# Fitting a nanobody to the edge of a β-sheet

The surface this nanobody covers consists of an exposed β-strand, the helices flanking it and an acidic loop. It belongs to a bacterial target, short chain dehydrogenase-like proteobacteria domain-containing protein.

Target sequence, possibly a single domain: MAQAVLRVDSLPASAVEAANTFHTEYLPQAVDLLEGDADNLVIVMPAAFYDHADWRRALARDLARAHTPIRVNVIGSDDPDAVTAALAYCDKARGVTGHYLPLNSLGAGDPLASSG

Starting nanobody: EVQLLESGGGEVQPGGSLRLSCAASGFSLSSYSSSWYRQAPGKQREWVSTISTGGRTYYAESVKGRFTISRDNAKNTLYLQMSSLRAEDTAVYYCAKPKNAKTVVIGSGSSLEYWGQGTLVTVKP

Structure prediction before any mutation:
């Protein structure tokens, strides 16, 4: 079983502009990977404030629905170790698809904000 | 010890062709996806092409139709055949591999584990 990973360097800080940039500049690469041999795709994005959560989750859901049975998830994090652990989780969790996994927070009120 | 050694760079006229090679040692190319990246002067490193362990190929839009990635597992060597070269293709070209076997990685900003030293391609204006 193979995992495909699309890594995104940076996105605009505005949620609307970030969504536009992803769909214009990166979505074709995601589709190319989904047409390959992988059984799951993870799109790794930079950490973002909670106002990006809706578009990132919708992206994961829409891609997963359109390309069943390939699982599709989105990770948001600037922490390489957290990303590595989340990639391993997504690869093994056969029921996990269509999710956005924010692994650290840049703003108050993020439900996954670290307490440390 | 893992090593990647690029070669085949040089000067070429617009519209010309070059073939880059990346000799791998310390690991088998058949076990990892492998990629070409490039960095033009004053710019960030940019993804060019990736070949998966199963042999499926992926290309940045700017090179699609002009560049072909391939590998020879018996020689443990990755190739990039470049044709219809343009001035904007001028860059140092690097080969790279990810940390994990069976993972295909495309796109920019990667934390790929190993990189070669690069080979310079200059397309004269």
């Amino acid at each position: 079983m193979a995992q495909a990973v699309l890594r995104v360097d940076s996105l605009p800080a505005s949620a609307v502009e970030a969504a536009n940039t992803f769909h214009t500049e990166y979505l074709p690469q995601a589709v190319d990977l989904l047409e390959g041999d992988a059984d799951n795709l993870v799109i790794v994005m930079p950490a973002a404030f909670y106002d990006h959560a809706d578009w990132r989750r919708a992206l994961a859901r829409d891609l997963a629905r359109a390309h069943t049975p390939i699982r599709v998830n989105v990770i948001g994090s600037d922490d390489p170790d957290a990303v590595t652990a989340a990639l391993a989780y997504c690869d093994k969790a056969r029921g996990v698809t269509g999710h956005y996994l924010p692994l650290n927070s840049l703003g108050a009120g993020d439900p996954l904000a670290s307490s440390g | 010890e893992v090593q990647l050694l690029e070669s085949g760079g040089g000067e070429v006229q617009p519209g010309g062709s070059l073939r880059l090679s990346c000799a791998a040692s310390g690991f088998s190319l058949s076990s990892y996806s492998s990629s070409w990246y490039r960095q033009a002067p004053g710019k960030q490193r940019e993804w060019v092409s990736t070949i998966s362990t199963g042999g499926r190929t992926y290309y940045a839009e700017s090179v699609k139709g002009r560049f072909t990635i391939s590998r020879d597992n018996a020689k443990n060597t990755l190739y990039l055949q470049m044709s219809s070269l343009r001035a904007e293709d001028t860059a140092v070209y690097y080969c790279a591999k990810p940390k994990n076997a069976k993972t295909v990685v495309i796109g920019s900003g990667s934390s790929l584990e190993y990189w070669g030293q690069g080979t310079l391609v200059t397309v004269k204006p």

Numbering runs sequentially along each chain, without an antibody scheme. All structures and shifts in binding come from computation, and no experiment has checked them.

At the start, binder CDR3 residues V104, I106 and S108 pair backbone to backbone with the target strand at Q3, V5 and R7. The binder's I106 side chain nestles against target L6, Q29 and L33. In CDR2, binder Y58 rests on target D32 and L33, and binder R56 on target E35 and G36.

Each round makes substitutions in the baseline, the best binder so far.

## Round 1: S31D/S33G/G54S

Problem: What follows from S31D/S33G in CDR1 together with G54S in CDR2?

Solution: The variant ranks about the same, so the baseline stays. Binder S54 adds a hydrogen bond to target D37, while neither CDR1 position holds a contact before or after. An extra bond need not bring a net gain.

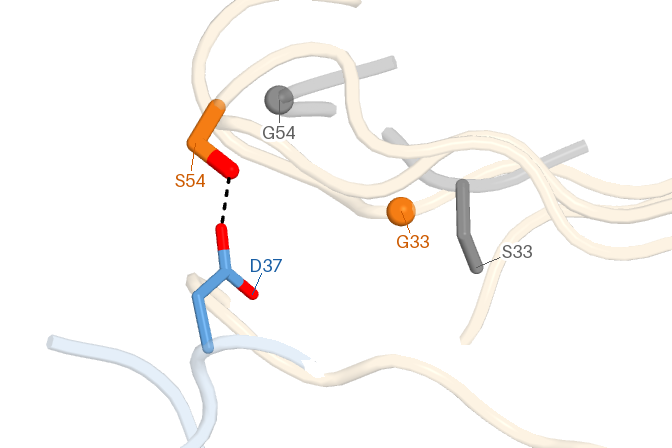
G54S and S33G with target D37; old side chains are gray, new ones orange and target residues blue. Here and below, any dashes link polar atoms that lie close in one sampled model; a bond that most other predictions lack is treated as absent in the text.

## Round 2: R56H

Problem: How does the shorter side chain of R56H fare in CDR2?

Solution: Predicted binding is essentially unchanged, and arginine stays. Histidine still touches target G36 but gives up target E35, including a hydrogen bond to its backbone. Binder V105 leaves target R7, while binder S52 gains a bond to target D37, perhaps compensating.

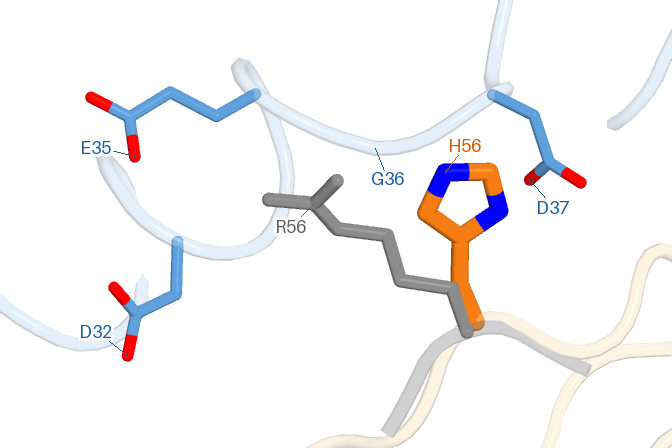
R56H with target D32, E35, G36 and D37.

## Round 3: S111D

Problem: S111D puts a negative charge in CDR3. What is the effect?

Solution: It is predicted to improve binding and enters the baseline. Serine only grazes target R7, whereas aspartate forms a salt bridge with it and leans on target P80. Binder L112 also reaches target L87. Charge pairing plausibly outweighs the contacts lost, among them the bridge from binder K64 to target D32.

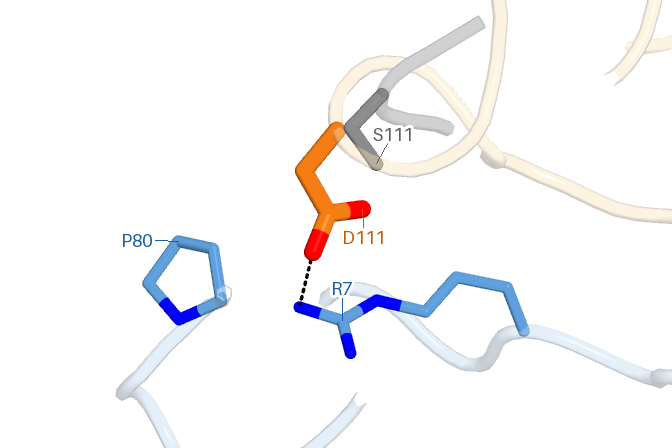
S111D with target R7 and P80.

## Round 4: S31D/T53S/T103D/L112I

Problem: Where does S31D/T53S/T103D/L112I, spanning all three CDRs, land?

Solution: It comes out behind in the prediction. Binder position 103 loses its packing against target V5, position 112 lets go of target R7 and L87, and binder K102 loses its backbone bond to target Q3. Positions 31 and 53 remain outside the interface, so the CDR3 changes are the likelier causes.

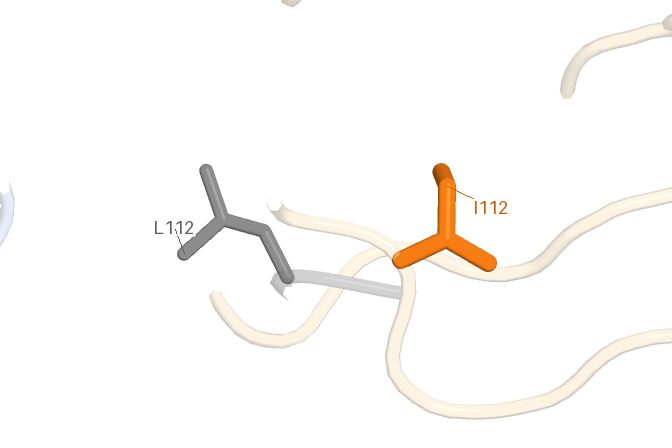
L112I, with the old binder superimposed on the new pose.

## Round 5: S110E

Problem: What does S110E, an acid next to binder D111, do?

Solution: The design ranks worse, and serine stays. Neither residue engages the target steadily, so direct contacts do not explain this. Binder L112 slips off target L87, which may reflect a shifted loop.

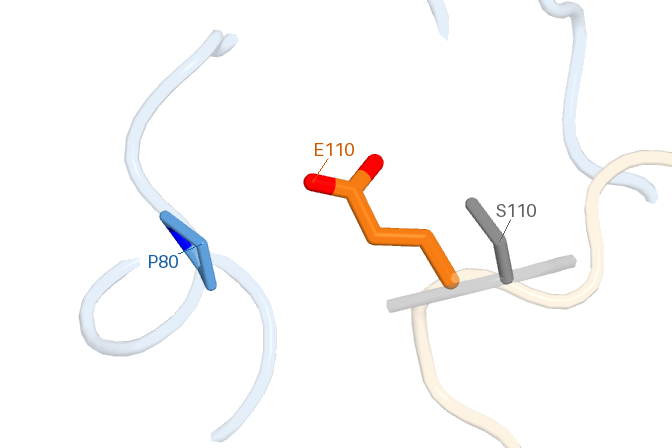
S110E with target P80.

## Round 6: R56S/T103A/I106E

Problem: R56S/T103A/I106E trims two side chains and charges a third. How does it compare?

Solution: It ranks far worse, and no reliable complex emerges. A likely reason is that glutamate brings a charge to where binder I106 meets target L6 and L33, although the three substitutions cannot be separated here.

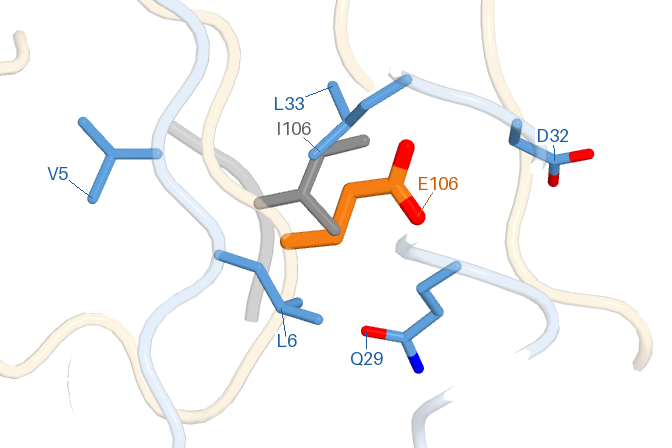
I106E, overlaid on the earlier design's pose, with target V5, L6, Q29, D32 and L33.

## Round 7: T103A

Problem: What happens with T103A alone in CDR3?

Solution: It is predicted to diminish binding. Threonine lies against target V5, while alanine merely brushes target Q3. Aspartate loses the same contact in round 4, suggesting that threonine's branched, partly nonpolar shape suits this valine.

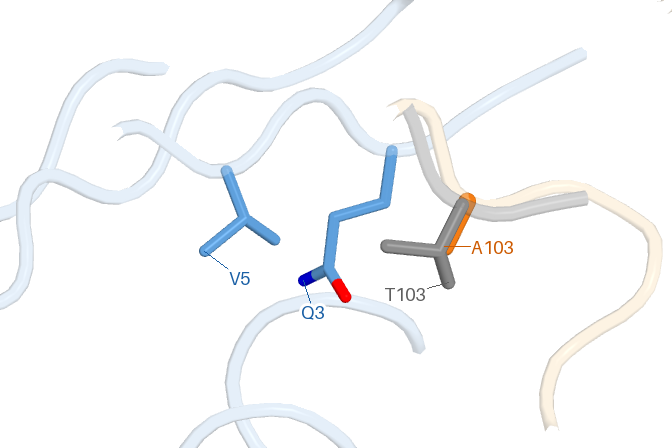
T103A with target Q3 and V5.

## Round 8: G54S/V104I/V105I

Problem: G54S/V104I/V105I adds a CDR2 hydroxyl and enlarges two CDR3 side chains. What results?

Solution: The variant comes out far ahead in the prediction and becomes the baseline. Binder I104 keeps its backbone pairing and reaches target A2, binder I105 settles against target R7, and binder S54 bonds to target D37.

Target R7 loses its salt bridge with binder D111 but gains hydrogen bonds from binder Y37 and the backbones of G107 and S110. Since G54S brings no evident gain in round 1, fuller packing by the isoleucines is a plausible explanation, though neither is tested alone.

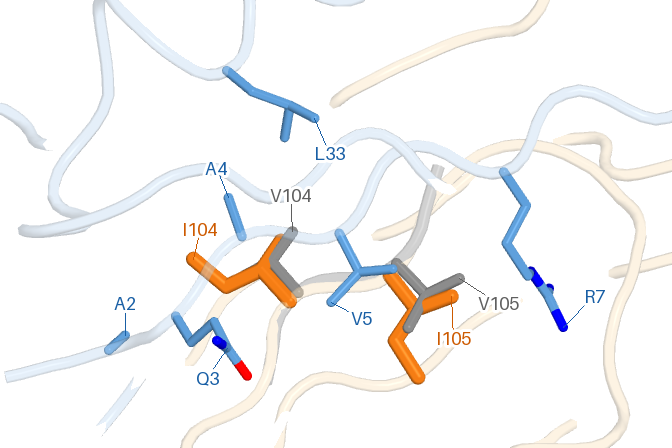
V104I and V105I with target A2 to V5, R7 and L33.

## Round 9: S110D/D111P/E113L

Problem: How does CDR3 respond to S110D/D111P/E113L?

Solution: The set is predicted to impair binding severely. Binder D110 keeps the backbone bond to target R7 and binder P111 meets target P80, but leucine cannot replace binder E113's salt bridge to R7. Binder Y37, I105 and G107 also lose their hold on that arginine, so the cost probably lies in this unravelled network.

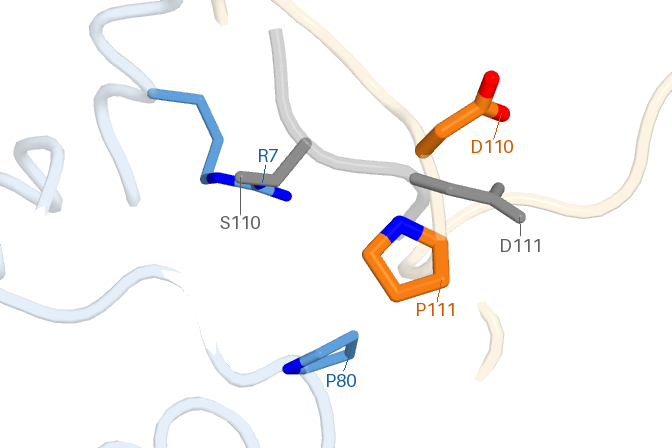
S110D and D111P with target R7 and P80, the old binder overlaid on the new pose.

## Round 10: R56H/S110M/L112M

Problem: What if R56H accompanies two CDR3 methionines, S110M/L112M?

Solution: The combination ranks far worse. Binder H56 touches target G36 and D37. Binder M110 trades a backbone bond to target R7 for packing against R7 and P80, and binder M112 abandons target L87. Binder Y37, I105 and G107 again lose their R7 interactions. R56H is neutral in round 2, which casts suspicion on the methionines.

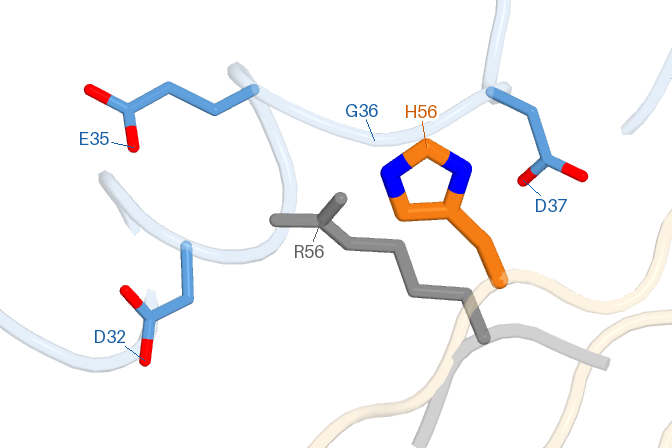
R56H beside target D32, E35, G36 and D37.

## Round 11: L29F/S34M/K99R/S110E

Problem: What comes of L29F/S34M in CDR1 with K99R/S110E in CDR3?

Solution: Together they are predicted to boost binding, and all four join the baseline. Binder E110 retains the backbone bond to target R7 and adds packing against target P80, though binder I104 leaves target A2. The other three positions make no lasting target contact and might act through loop shape. S110E alone ranks worse in round 5, so either its context matters or its companions supply the gain.

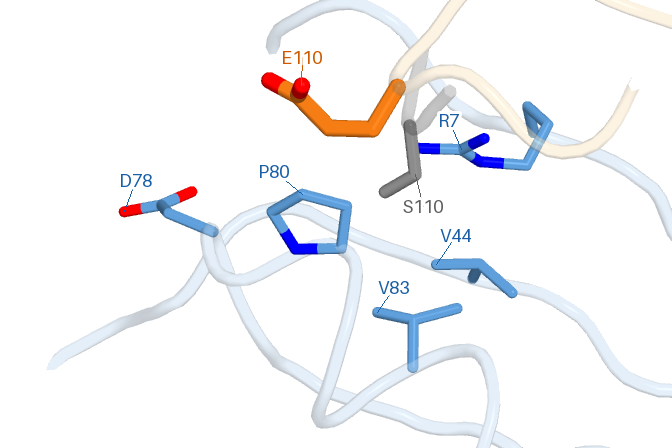
S110E with target R7, V44, D78, P80 and V83.

## Round 12: I106F

Problem: I106F swaps an aliphatic CDR3 side chain for an aromatic one. How does it rank?

Solution: It ranks far worse, and the binder can no longer be placed with confidence. Isoleucine fits against target L6, Q29 and L33 while its backbone pairs with target V5 and R7. The ring is probably too bulky to allow both.

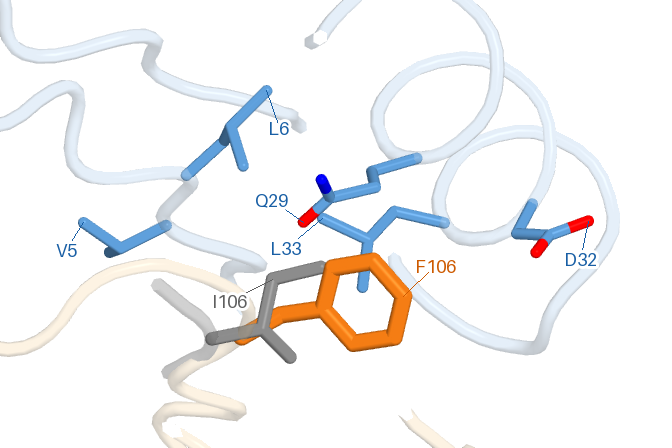
I106F with target V5, L6, Q29, D32 and L33.

## Round 13: R56G/I106F/G107D

Problem: What happens when that ring arrives as part of R56G/I106F/G107D?

Solution: The design falls far behind in the prediction, with no dependable binding geometry. I106F suffices for that in round 12, so little can be learned about stripping binder R56 from target E35 and G36, or placing an acid near target R7.

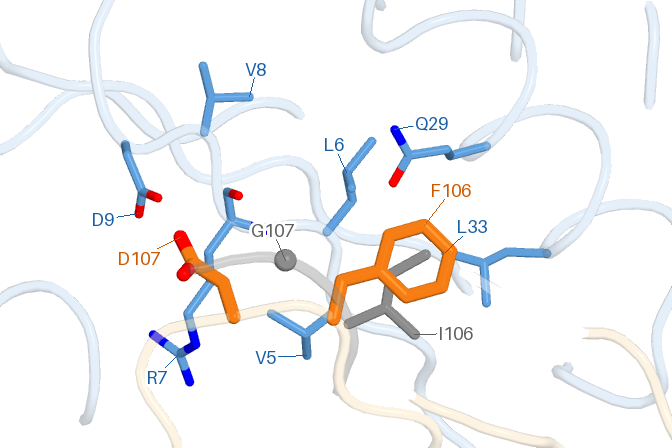
I106F and G107D with target V5 to D9, Q29 and L33.

## Round 14: I105V/I106V/S108T/D111T

Problem: How do the valines and threonines of I105V/I106V/S108T/D111T serve CDR3?

Solution: They are predicted to diminish binding. Binder V106 and T108 keep their predecessors' partners, but V105 loses target V5, and binder T111 lacks even aspartate's glancing contact with target R7. Smaller valines may fill the interface less well, though no single cause is isolated.

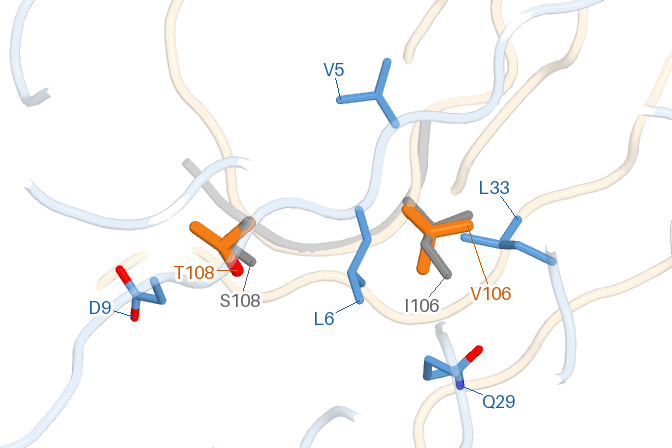
I106V and S108T with target V5, L6, D9, Q29 and L33.

## Round 15: Y58R/G107E/E110W

Problem: What does Y58R in CDR2 do alongside G107E/E110W in CDR3?

Solution: The variant ranks far worse, leaving no trustworthy complex to inspect. It replaces the tyrosine lying on target D32 and L33 and adds bulk near target R7 and P80. Any of these changes could be responsible.

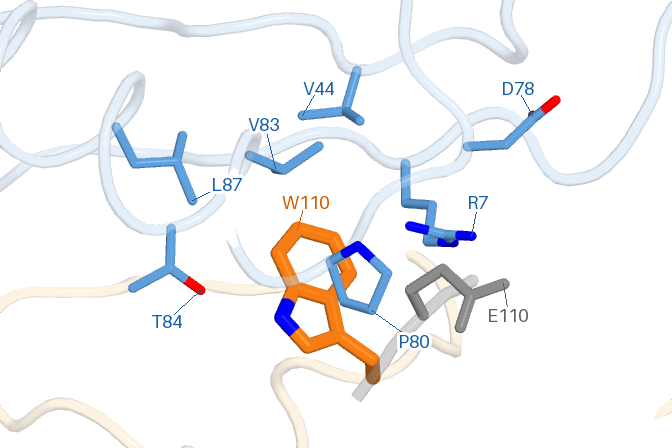
E110W with target R7, V44, D78, P80, V83, T84 and L87.

## Round 16: G109Q

Problem: G109Q gives a CDR3 glycine a side chain. What follows?

Solution: It is predicted to impair binding sharply. Glycine only skims target R7, glutamine finds no stable partner, and binder L112 loses its packing against R7, while some contacts appear elsewhere. These shifts hardly explain so large a drop; the loop may need a backbone shape that favors glycine.

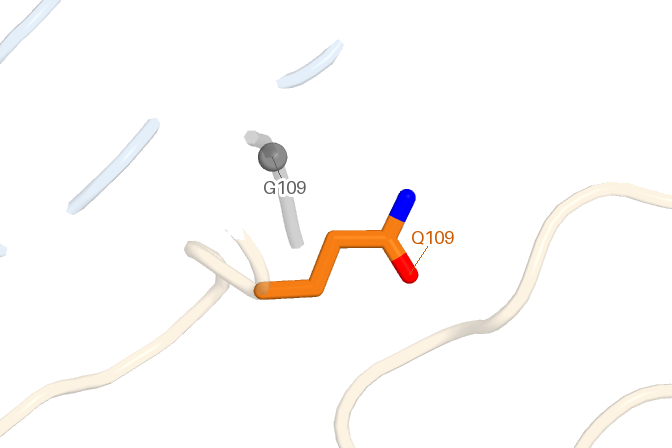
G109Q, with the old binder superimposed on the new pose.

## Round 17: S54R/I106Y/G109D/L112W

Problem: S54R/I106Y/G109D/L112W enlarges residues in CDR2 and CDR3. Where does it stand?

Solution: It comes out far behind in the prediction, and its placement is uncertain. Rounds 12 and 16 point to the ring at binder position 106 and the lost glycine at 109. Disturbing binder S54's bond to target D37, or binder L112's fit against target R7 and L87, may add to the cost.

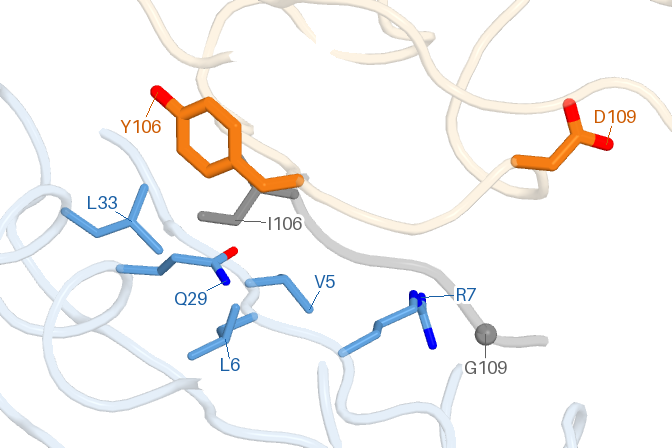
I106Y and G109D with target V5, L6, R7, Q29 and L33.

## What this target wants

The best design is the round 11 baseline, which carries L29F/S34M/G54S/K99R/V104I/V105I/S110E/S111D and ranks far better than the start, with a confidently predicted interface.

Final nanobody: EVQLLESGGGEVQPGGSLRLSCAASGFSFSSYSMSWYRQAPGKQREWVSTISTSGRTYYAESVKGRFTISRDNAKNTLYLQMSSLRAEDTAVYYCAKPRNAKTIIIGSGEDLEYWGQGTLVTVKP

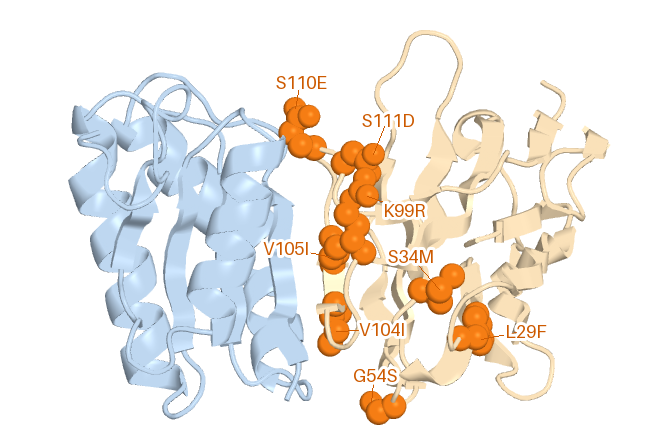
The final complex, with the target pale blue, the binder pale orange and side chains that differ from the start as orange spheres.

The predictions favor a CDR3 that extends the target's sheet through the backbones of binder K102, I104 and I106. Branched side chains suit this stretch: threonine at 103, apparently isoleucine at 104 and 105, and above all isoleucine at 106, against target L6, Q29 and L33.

They also favor surrounding target R7 with packing from binder I105 and L112, a backbone hydrogen bond from position 110, and nearby acids at 111 and probably 113, although the salt bridges vary between models. In the binder's CDR2, the preferred design keeps tyrosine at 58 on the target helix and serine at 54 by target D37, while position 56 appears to tolerate histidine as well as arginine.

The predictions argue against an aromatic ring, and probably a charge, at binder position 106, against shrinking T103 or replacing G109, and against combinations that loosen the binder's hold on target R7 and L87.